User: The target is a NUDIX hydrolase from Actinomycetes.

Target sequence: MGVGLIVVDAEGRVLLGRRIKAGEDPSWCLPGGHVEAGETIEQAAAREAEEEAGIDGTKPEVFAIGVQTTGSGVTAGAVATWPGTPPEVREPDVLESWGWYDPAALPEPLYPPSAMSLATWRGLPPPAGWRVYPVAAS

Starting nanobody: ELQLVESGGGLVQAGGSLTVSCAASGFSIGAFFMGWSRQAPGKERELVAYINPQGIINYEDTVKGRFTISRDNAKNTLYLQMNSLKPEDTAMYYCARLRPVILGYEYWGQGTQVTVSG

The predicted pose of the binder on its target:
Amino acid sequence: MGVGLIVVDAEGRVLLGRRIKAGEDPSWCLPGGHVEAGETIEQAAAREAEEEAGIDGTKPEVFAIGVQTTGSGVTAGAVATWPGTPPEVREPDVLESWGWYDPAALPEPLYPPSAMSLATWRGLPPPAGWRVYPVAAS
Amino acid sequence: ELQLVESGGGLVQAGGSLTVSCAASGFSIGAFFMGWSRQAPGKERELVAYINPQGIINYEDTVKGRFTISRDNAKNTLYLQMNSLKPEDTAMYYCARLRPVILGYEYWGQGTQVTVSG
């Protein structure tokens, strides 16, 4: 199971990285990764933001679970206010850059789990091949 | 700590205008579905307007064309401009943060009273 974290700045822009992982076509993705044994989804989202971008102190709130209809992929979408730490490239072999993007003008192509999370957060229908289950506030 | 503080309510004559504001702290309003609800005495609370992170807006039918929701992400403030006010608009007005999709209320403020006379 994975998680993607929508980090939102004071101007309402979202953080995306240029994903360049070997064996994949390049895309733009959210900070995120696998949920590890013994973690909550929120804990995994915060940990991945720190590990990949050096952003410490996020308070992620899960809002959706997306399931791929033609595979086995399961990803949570979470959102957090940017705590103000400038993003850093910490995994240059996978993510070559971080940038802030207007949600109305997102770069293309988006990494598919990130596209699912962003569409849901924006109030749009889920992308083709995804079924989305909203998560109530805890 | 997360806070929503409404202001700008008051007494206004029928046909008049009023703008209410909501100052948010502890989160970025641009990251969430944000809305205005109202509750008149003896009535159920109703969602009258909301705006999503993309800036897409929805209005309840009885306020459409008279009310305008807006936000200023840099000031972290939500607004409701109310024009052509009617006595039936008299209510406590609440700023709210909403869940995506289902639009359930996550957080709301203490409210600001709007009273329309005449």
């Amino acid at each position: 199971m994975g998680v993607g974290l929508i980090v939102v700045d004071a101007e309402g822009r979202v953080l995306l990285g240029r994903r360049i992982k070997a064996g994949e076509d390049p895309s733009w993705c959210l900070p995120g990764g696998h949920v590890e044994a013994g973690e909550t989804i929120e804990q995994a989202a915060a940990r991945e933001a720190e590990e990949e971008a050096g952003i410490d102190g996020t308070k992620p709130e899960v809002f959706a679970i997306g399931v791929q209809t033609t595979g086995s992929g399961v990803t949570a979408g979470a959102v957090a206010t940017w705590p103000g730490t400038p993003p850093e490239v910490r995994e240059p072999d996978v993510l070559e850059s971080w940038g802030w993007y207007d949600p109305a003008a997102l770069p293309e192509p988006l990494y598919p789990p990130s596209a699912m999370s962003l569409a849901t957060w924006r109030g749009l229908p889920p992308p083709a091949g995804w079924r989305v289950y909203p998560v109530a506030a805890s | 700590e997360l806070q929503l503080v409404e202001s700008g309510g008051g007494l206004v004559q029928a046909g008049g205008s009023l703008t209410v504001s909501c100052a948010a702290s502890g989160f970025s309003i641009g990251a969430f579905f944000m809305g205005w609800s109202r509750q008149a005495p003896g009535k159920e609370r109703e969602l009258v307007a909301y705006i999503n992170p993309q800036g897409i807006i929805n209005y309840e039918d009885t306020v459409k064309g008279r009310f305008t929701i807006s936000r200023d992400n840099a000031k972290n403030t939500l607004y409701l401009q109310m024009n052509s006010l009617k006595p039936e608009d008299t209510a406590m007005y609440y700023c709210a943060r909403l869940r995506p999709v289902i639009l359930g209320y996550e957080y709301w403020g203490q409210g600001t009273q709007v009273t329309v006379s005449g």

Model: Every structure and outcome here is a computed prediction, not a laboratory measurement.

User: Numbering each chain sequentially, what does F33L in the nanobody's CDR1 do?

Model: F33L ranks worse than the start. Neither sequence is placed reliably on the target, so contacts cannot explain the difference. The start remains the parent sequence, on which the next swap is made.

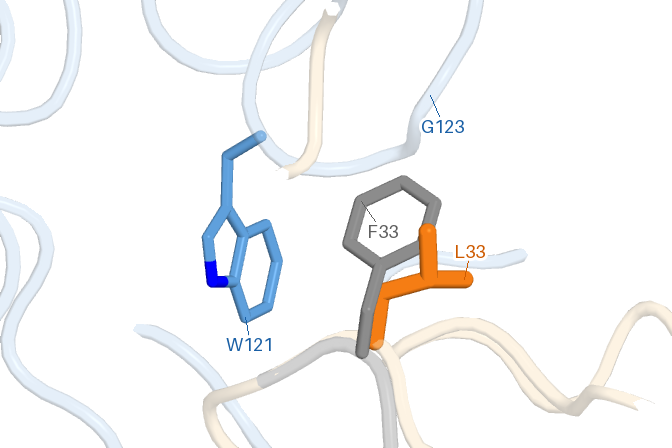
F33L near target Trp121 and Gly123, with the old side chain gray, the new one orange and target residues blue. In every panel, a dashed line is a polar contact in that particular model; the text follows the consensus of the predictions, so the two can differ.

User: What about a polar residue there, F33N?

Model: With F33N, predicted affinity falls too. There is still no dependable binding pose to interpret, and Phe33 stays.

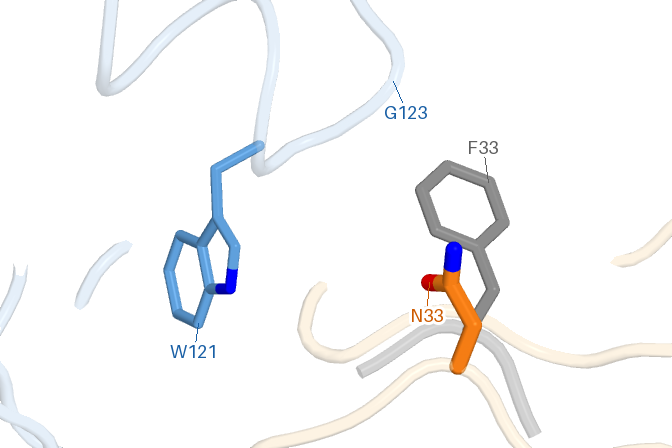
F33N beside target Trp121 and Gly123.

User: How does P100F in CDR3 fare?

Model: P100F is predicted to be damaging. It trades a backbone-restraining proline for a bulky aromatic, but with both complexes uncertain, the cause is unclear. Pro100 is kept.

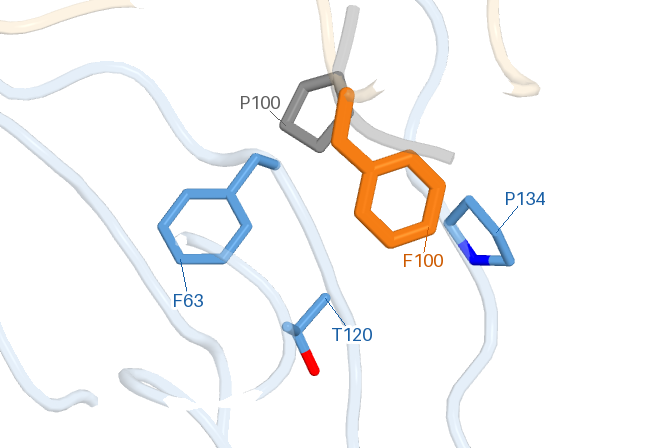
P100F with target Phe63, Thr120 and Pro134.

User: And F32R in CDR1?

Model: The F32R variant is predicted to bind more weakly. A positive charge replaces a hydrophobic ring, and the nanobody again has no settled position that would explain the result. The parent sequence is unchanged.

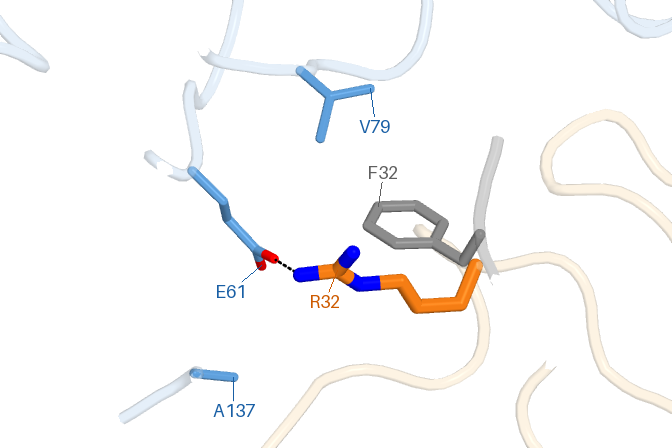
F32R with target Glu61, Val79 and Ala137.

User: What happens with I102D in CDR3?

Model: Predicted affinity rises sharply with I102D, and the nanobody now takes a well-defined pose. Its Asp102 only grazes target Pro134, too little to explain so large a gain. Perhaps a charged side chain suits a partly exposed spot better than isoleucine, or favors a useful loop shape. I102D enters the parent sequence.

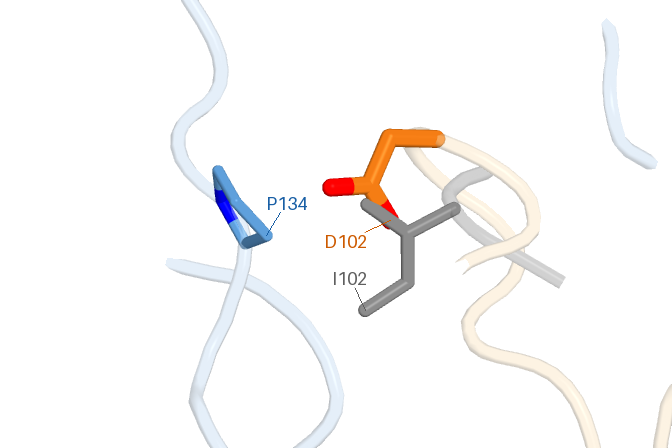
I102D next to target Pro134.

User: What does N52Y in CDR2 do on that background?

Model: N52Y ranks far worse. The binder's Asn52 hydrogen-bonds to the backbone of target Arg122, whereas tyrosine rests against Arg122 and Gly123 without that bond. Binder Phe33 gains packing with target Trp121, and binder Gln54 bonds to the Arg122 backbone, yet these do not compensate. The site seems to suit a small polar side chain, and Asn52 stays.

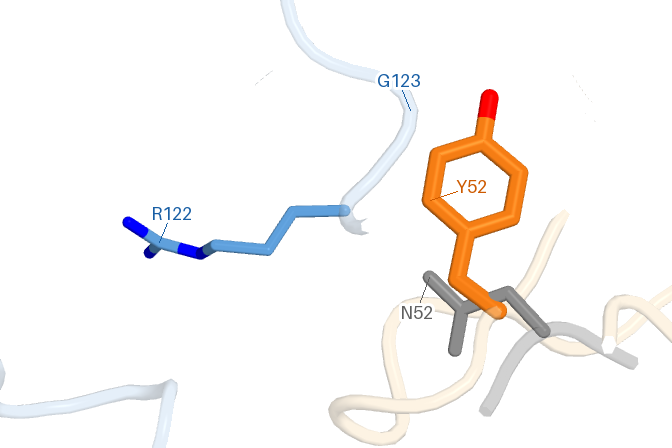
N52Y with target Arg122 and Gly123.

User: How about S28G in CDR1?

Model: S28G is predicted to be tolerated, ranking about level with the parent sequence. Serine's hydrogen bond to target Thr81 gives way to a faint contact, while binder Ala31 gains packing against target Val8. Either the bond matters little or the new packing offsets its loss. The swap is not carried forward.

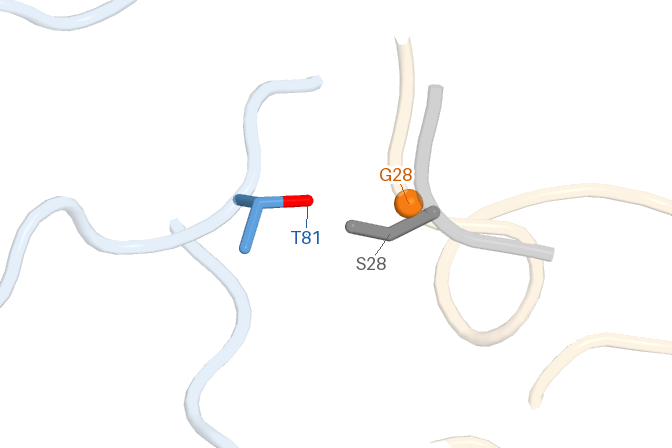
S28G beside target Thr81.

User: What does the trial of Q54Y in CDR2 show?

Model: Q54Y is predicted to be severely damaging. The binder's Gln54 lies against target Pro103, Trp121 and Arg122, and with tyrosine the pose becomes uncertain. A rigid ring may not fit where the slimmer, flexible glutamine does, so Gln54 remains.

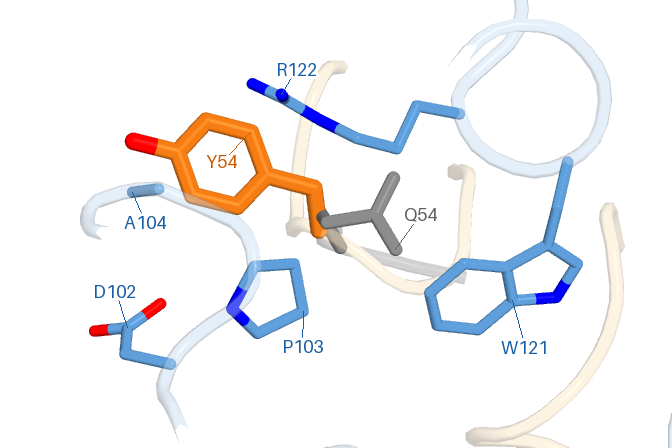
Q54Y among the target's Asp102, Pro103, Ala104, Trp121 and Arg122.

User: And V101A in CDR3?

Model: Predicted affinity falls steeply with V101A. The binder's Val101 sits against target Tyr133 and Pro134, and the alanine variant has no reliable placement. Valine's branched hydrocarbon probably helps anchor CDR3 on those rings, and it is retained.

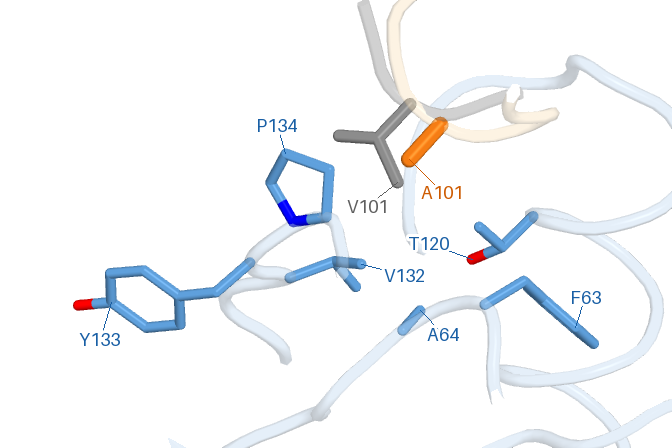
V101A with target Phe63, Ala64, Thr120, Val132, Tyr133 and Pro134.

User: What comes of G30V in CDR1?

Model: The G30V variant is predicted to bind more tightly. Glycine makes no consistent target contact, while valine brushes target Val8, Asp9, Ala10 and Gly12. Binder Ala31 also gains packing with target Val8, and binder Pro100 with target Trp121. The benefit may come from these contacts or from a less flexible loop. G30V joins I102D in the parent sequence.

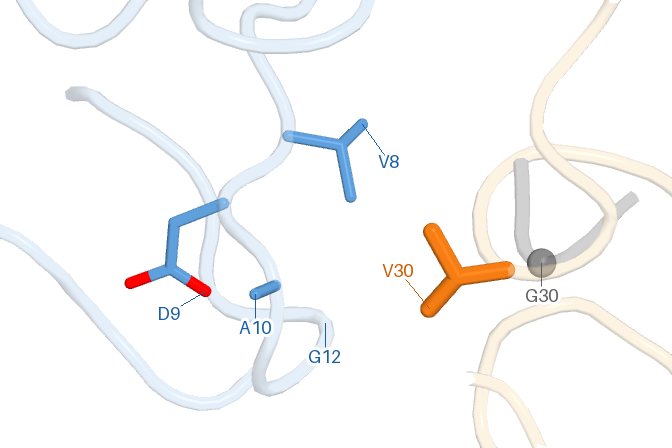
G30V near target Val8, Asp9, Ala10 and Gly12.

User: How does R99L in CDR3 compare with that parent sequence?

Model: R99L ranks worse. Arginine skims target Pro134, Val135 and Ala136, and leucine settles more firmly on Ala136. However, binder Phe32 loses its packing against target Glu61. Binder Glu106 gains a hydrogen bond to the backbone of target Ala137 but also comes close to Glu61. Repulsion between the two acids, plus the lost packing, plausibly outweighs the gains. Arg99 stays.

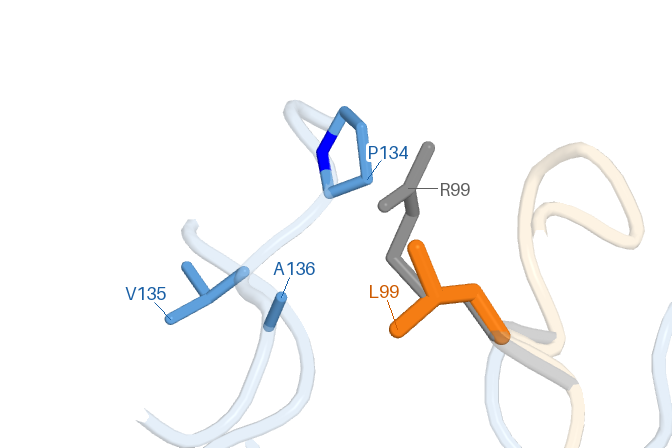
R99L alongside target Pro134, Val135 and Ala136.

User: Back in CDR1, what about S28N?

Model: S28N leaves predicted affinity essentially unchanged. In this parent sequence Ser28 rests against target Thr81, and asparagine keeps that contact while adding a hydrogen bond. Together with S28G, this suggests that bonding to Thr81 counts for little. Ser28 is kept.

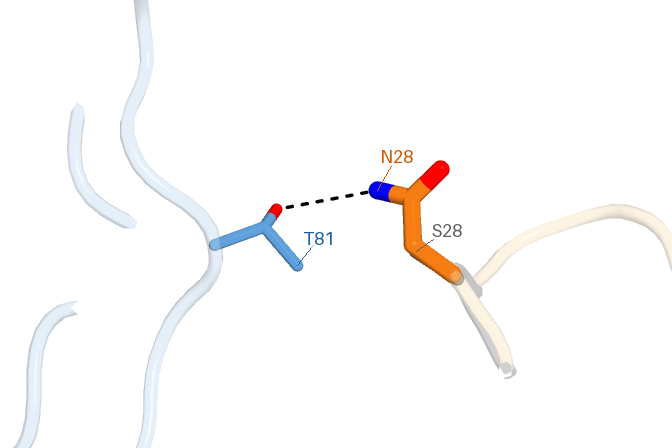
S28N beside target Thr81.

User: What does V101G do?

Model: V101G is predicted to be damaging. Valine's packing against target Pro134 dwindles to a light touch, and new contact between binder Arg99 and target Ala136 does not make up for it. Both smaller residues tried here lose ground, suggesting that valine's bulk is useful, though their different parent sequences prevent a direct comparison. Val101 remains.

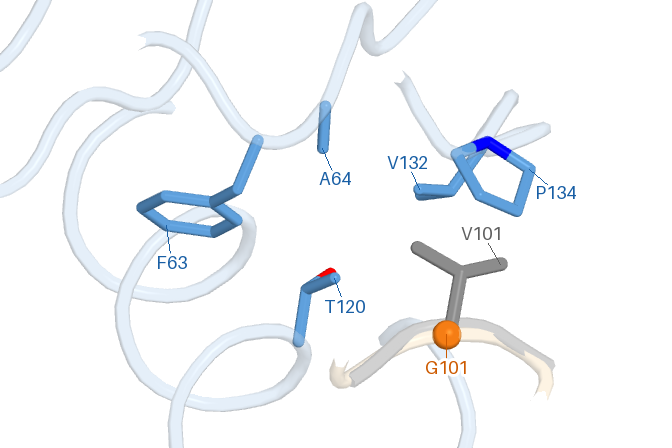
V101G with target Phe63, Ala64, Thr120, Val132 and Pro134.

User: And F33Y?

Model: The F33Y variant is predicted to bind more weakly. The binder's Phe33 lies against target Arg122 and Gly123, while tyrosine hydrogen-bonds to the backbone of Trp121, Arg122 and Gly123 and leans on Trp121. Binder Gln54, Arg99 and Asp102 gain packing, but binder Pro100 loses its contact with target Trp121. That loss, or the cost of stripping water from the hydroxyl, may exceed what the new bonds return. The swap is dropped.

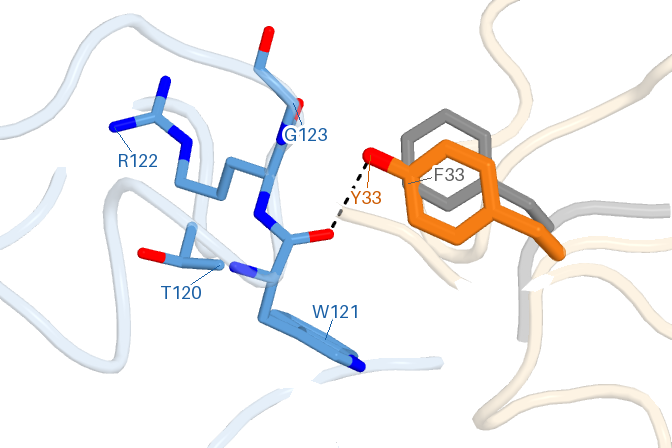
F33Y with target Thr120, Trp121, Arg122 and Gly123.

User: How does F33M fare?

Model: F33M is predicted to be advantageous. Methionine touches target Arg122 and Gly123 more lightly than phenylalanine does, but other contacts form: binder Pro100 with target Thr120, and binder Val101 with target Tyr133. Binder Gln54 trades packing on target Arg122 for Ala104. A flexible, unbranched, nonpolar chain may let the neighboring loops seat better. That would fit the losses with leucine, asparagine and tyrosine, although the first two were tried without a settled pose. F33M is carried forward.

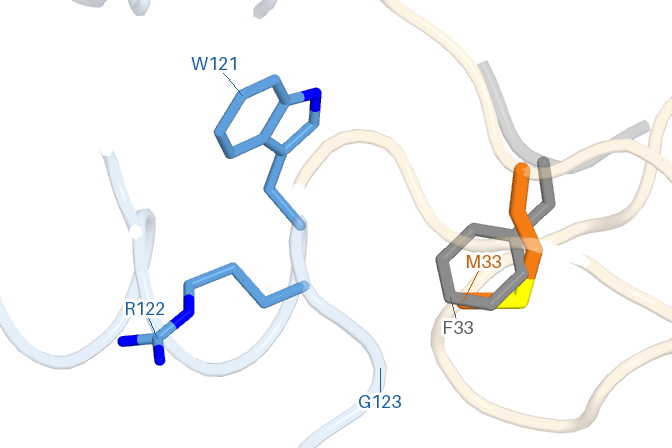
F33M near target Trp121, Arg122 and Gly123.

User: What happens with R97T in CDR3?

Model: R97T ranks far worse. The binder's Arg97 forms a salt bridge with target Glu61, and with threonine the complex is no longer predicted with confidence. Threonine has neither the reach nor the charge for that pairing, which likely helps orient the nanobody. Arg97 stays.

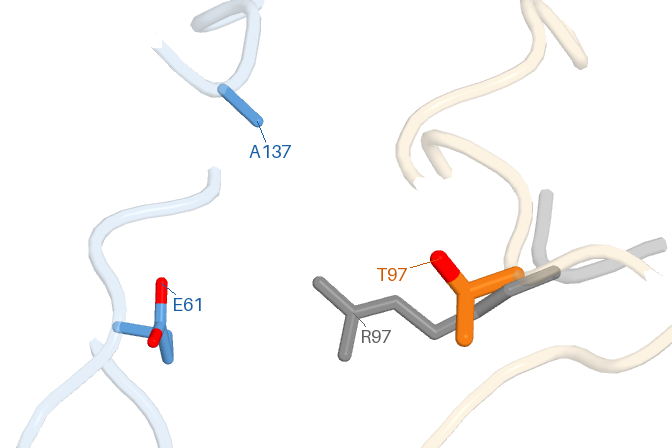
R97T with target Glu61 and Ala137.

User: Which design ranks best overall?

Model: The variant carrying G30V, F33M and I102D, which ranks far better than the start and has a confidently predicted interface.

Its sequence: ELQLVESGGGLVQAGGSLTVSCAASGFSIVAFMMGWSRQAPGKERELVAYINPQGIINYEDTVKGRFTISRDNAKNTLYLQMNSLKPEDTAMYYCARLRPVDLGYEYWGQGTQVTVSG

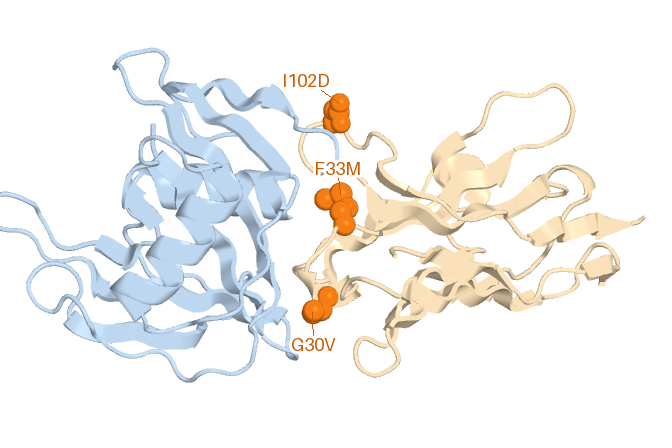
The whole final complex, with the target pale blue, the binder pale orange and the side chains that differ from the start as orange spheres.

User: What does this target want from a binder?

Model: The predictions favor a long, positive side chain at binder position 97 to pair with target Glu61, along with nonpolar packing from CDR3. There, Pro100 meets target Phe63, Thr120 and Trp121, and Val101 meets target Val132, Tyr133 and Pro134. At binder position 102, aspartate is strongly preferred to isoleucine.

In CDR2 they favor the amides Asn52 and Gln54, both hydrogen-bonded to target Arg122 in the best design, with Pro53 against target Trp121. In CDR1, Ala31 contacts target Val8 and Trp121, and Phe32 covers target Glu61 and Val79. Valine at 30 and methionine at 33 seem to support the surrounding contacts, while position 28 accepts serine, glycine or asparagine.

The predictions argue against tyrosine at binder positions 33, 52 or 54, shrinking Val101, removing the charge of Arg97, and swaps such as R99L that bring an acid near target Glu61. An added hydrogen bond does not by itself raise predicted affinity.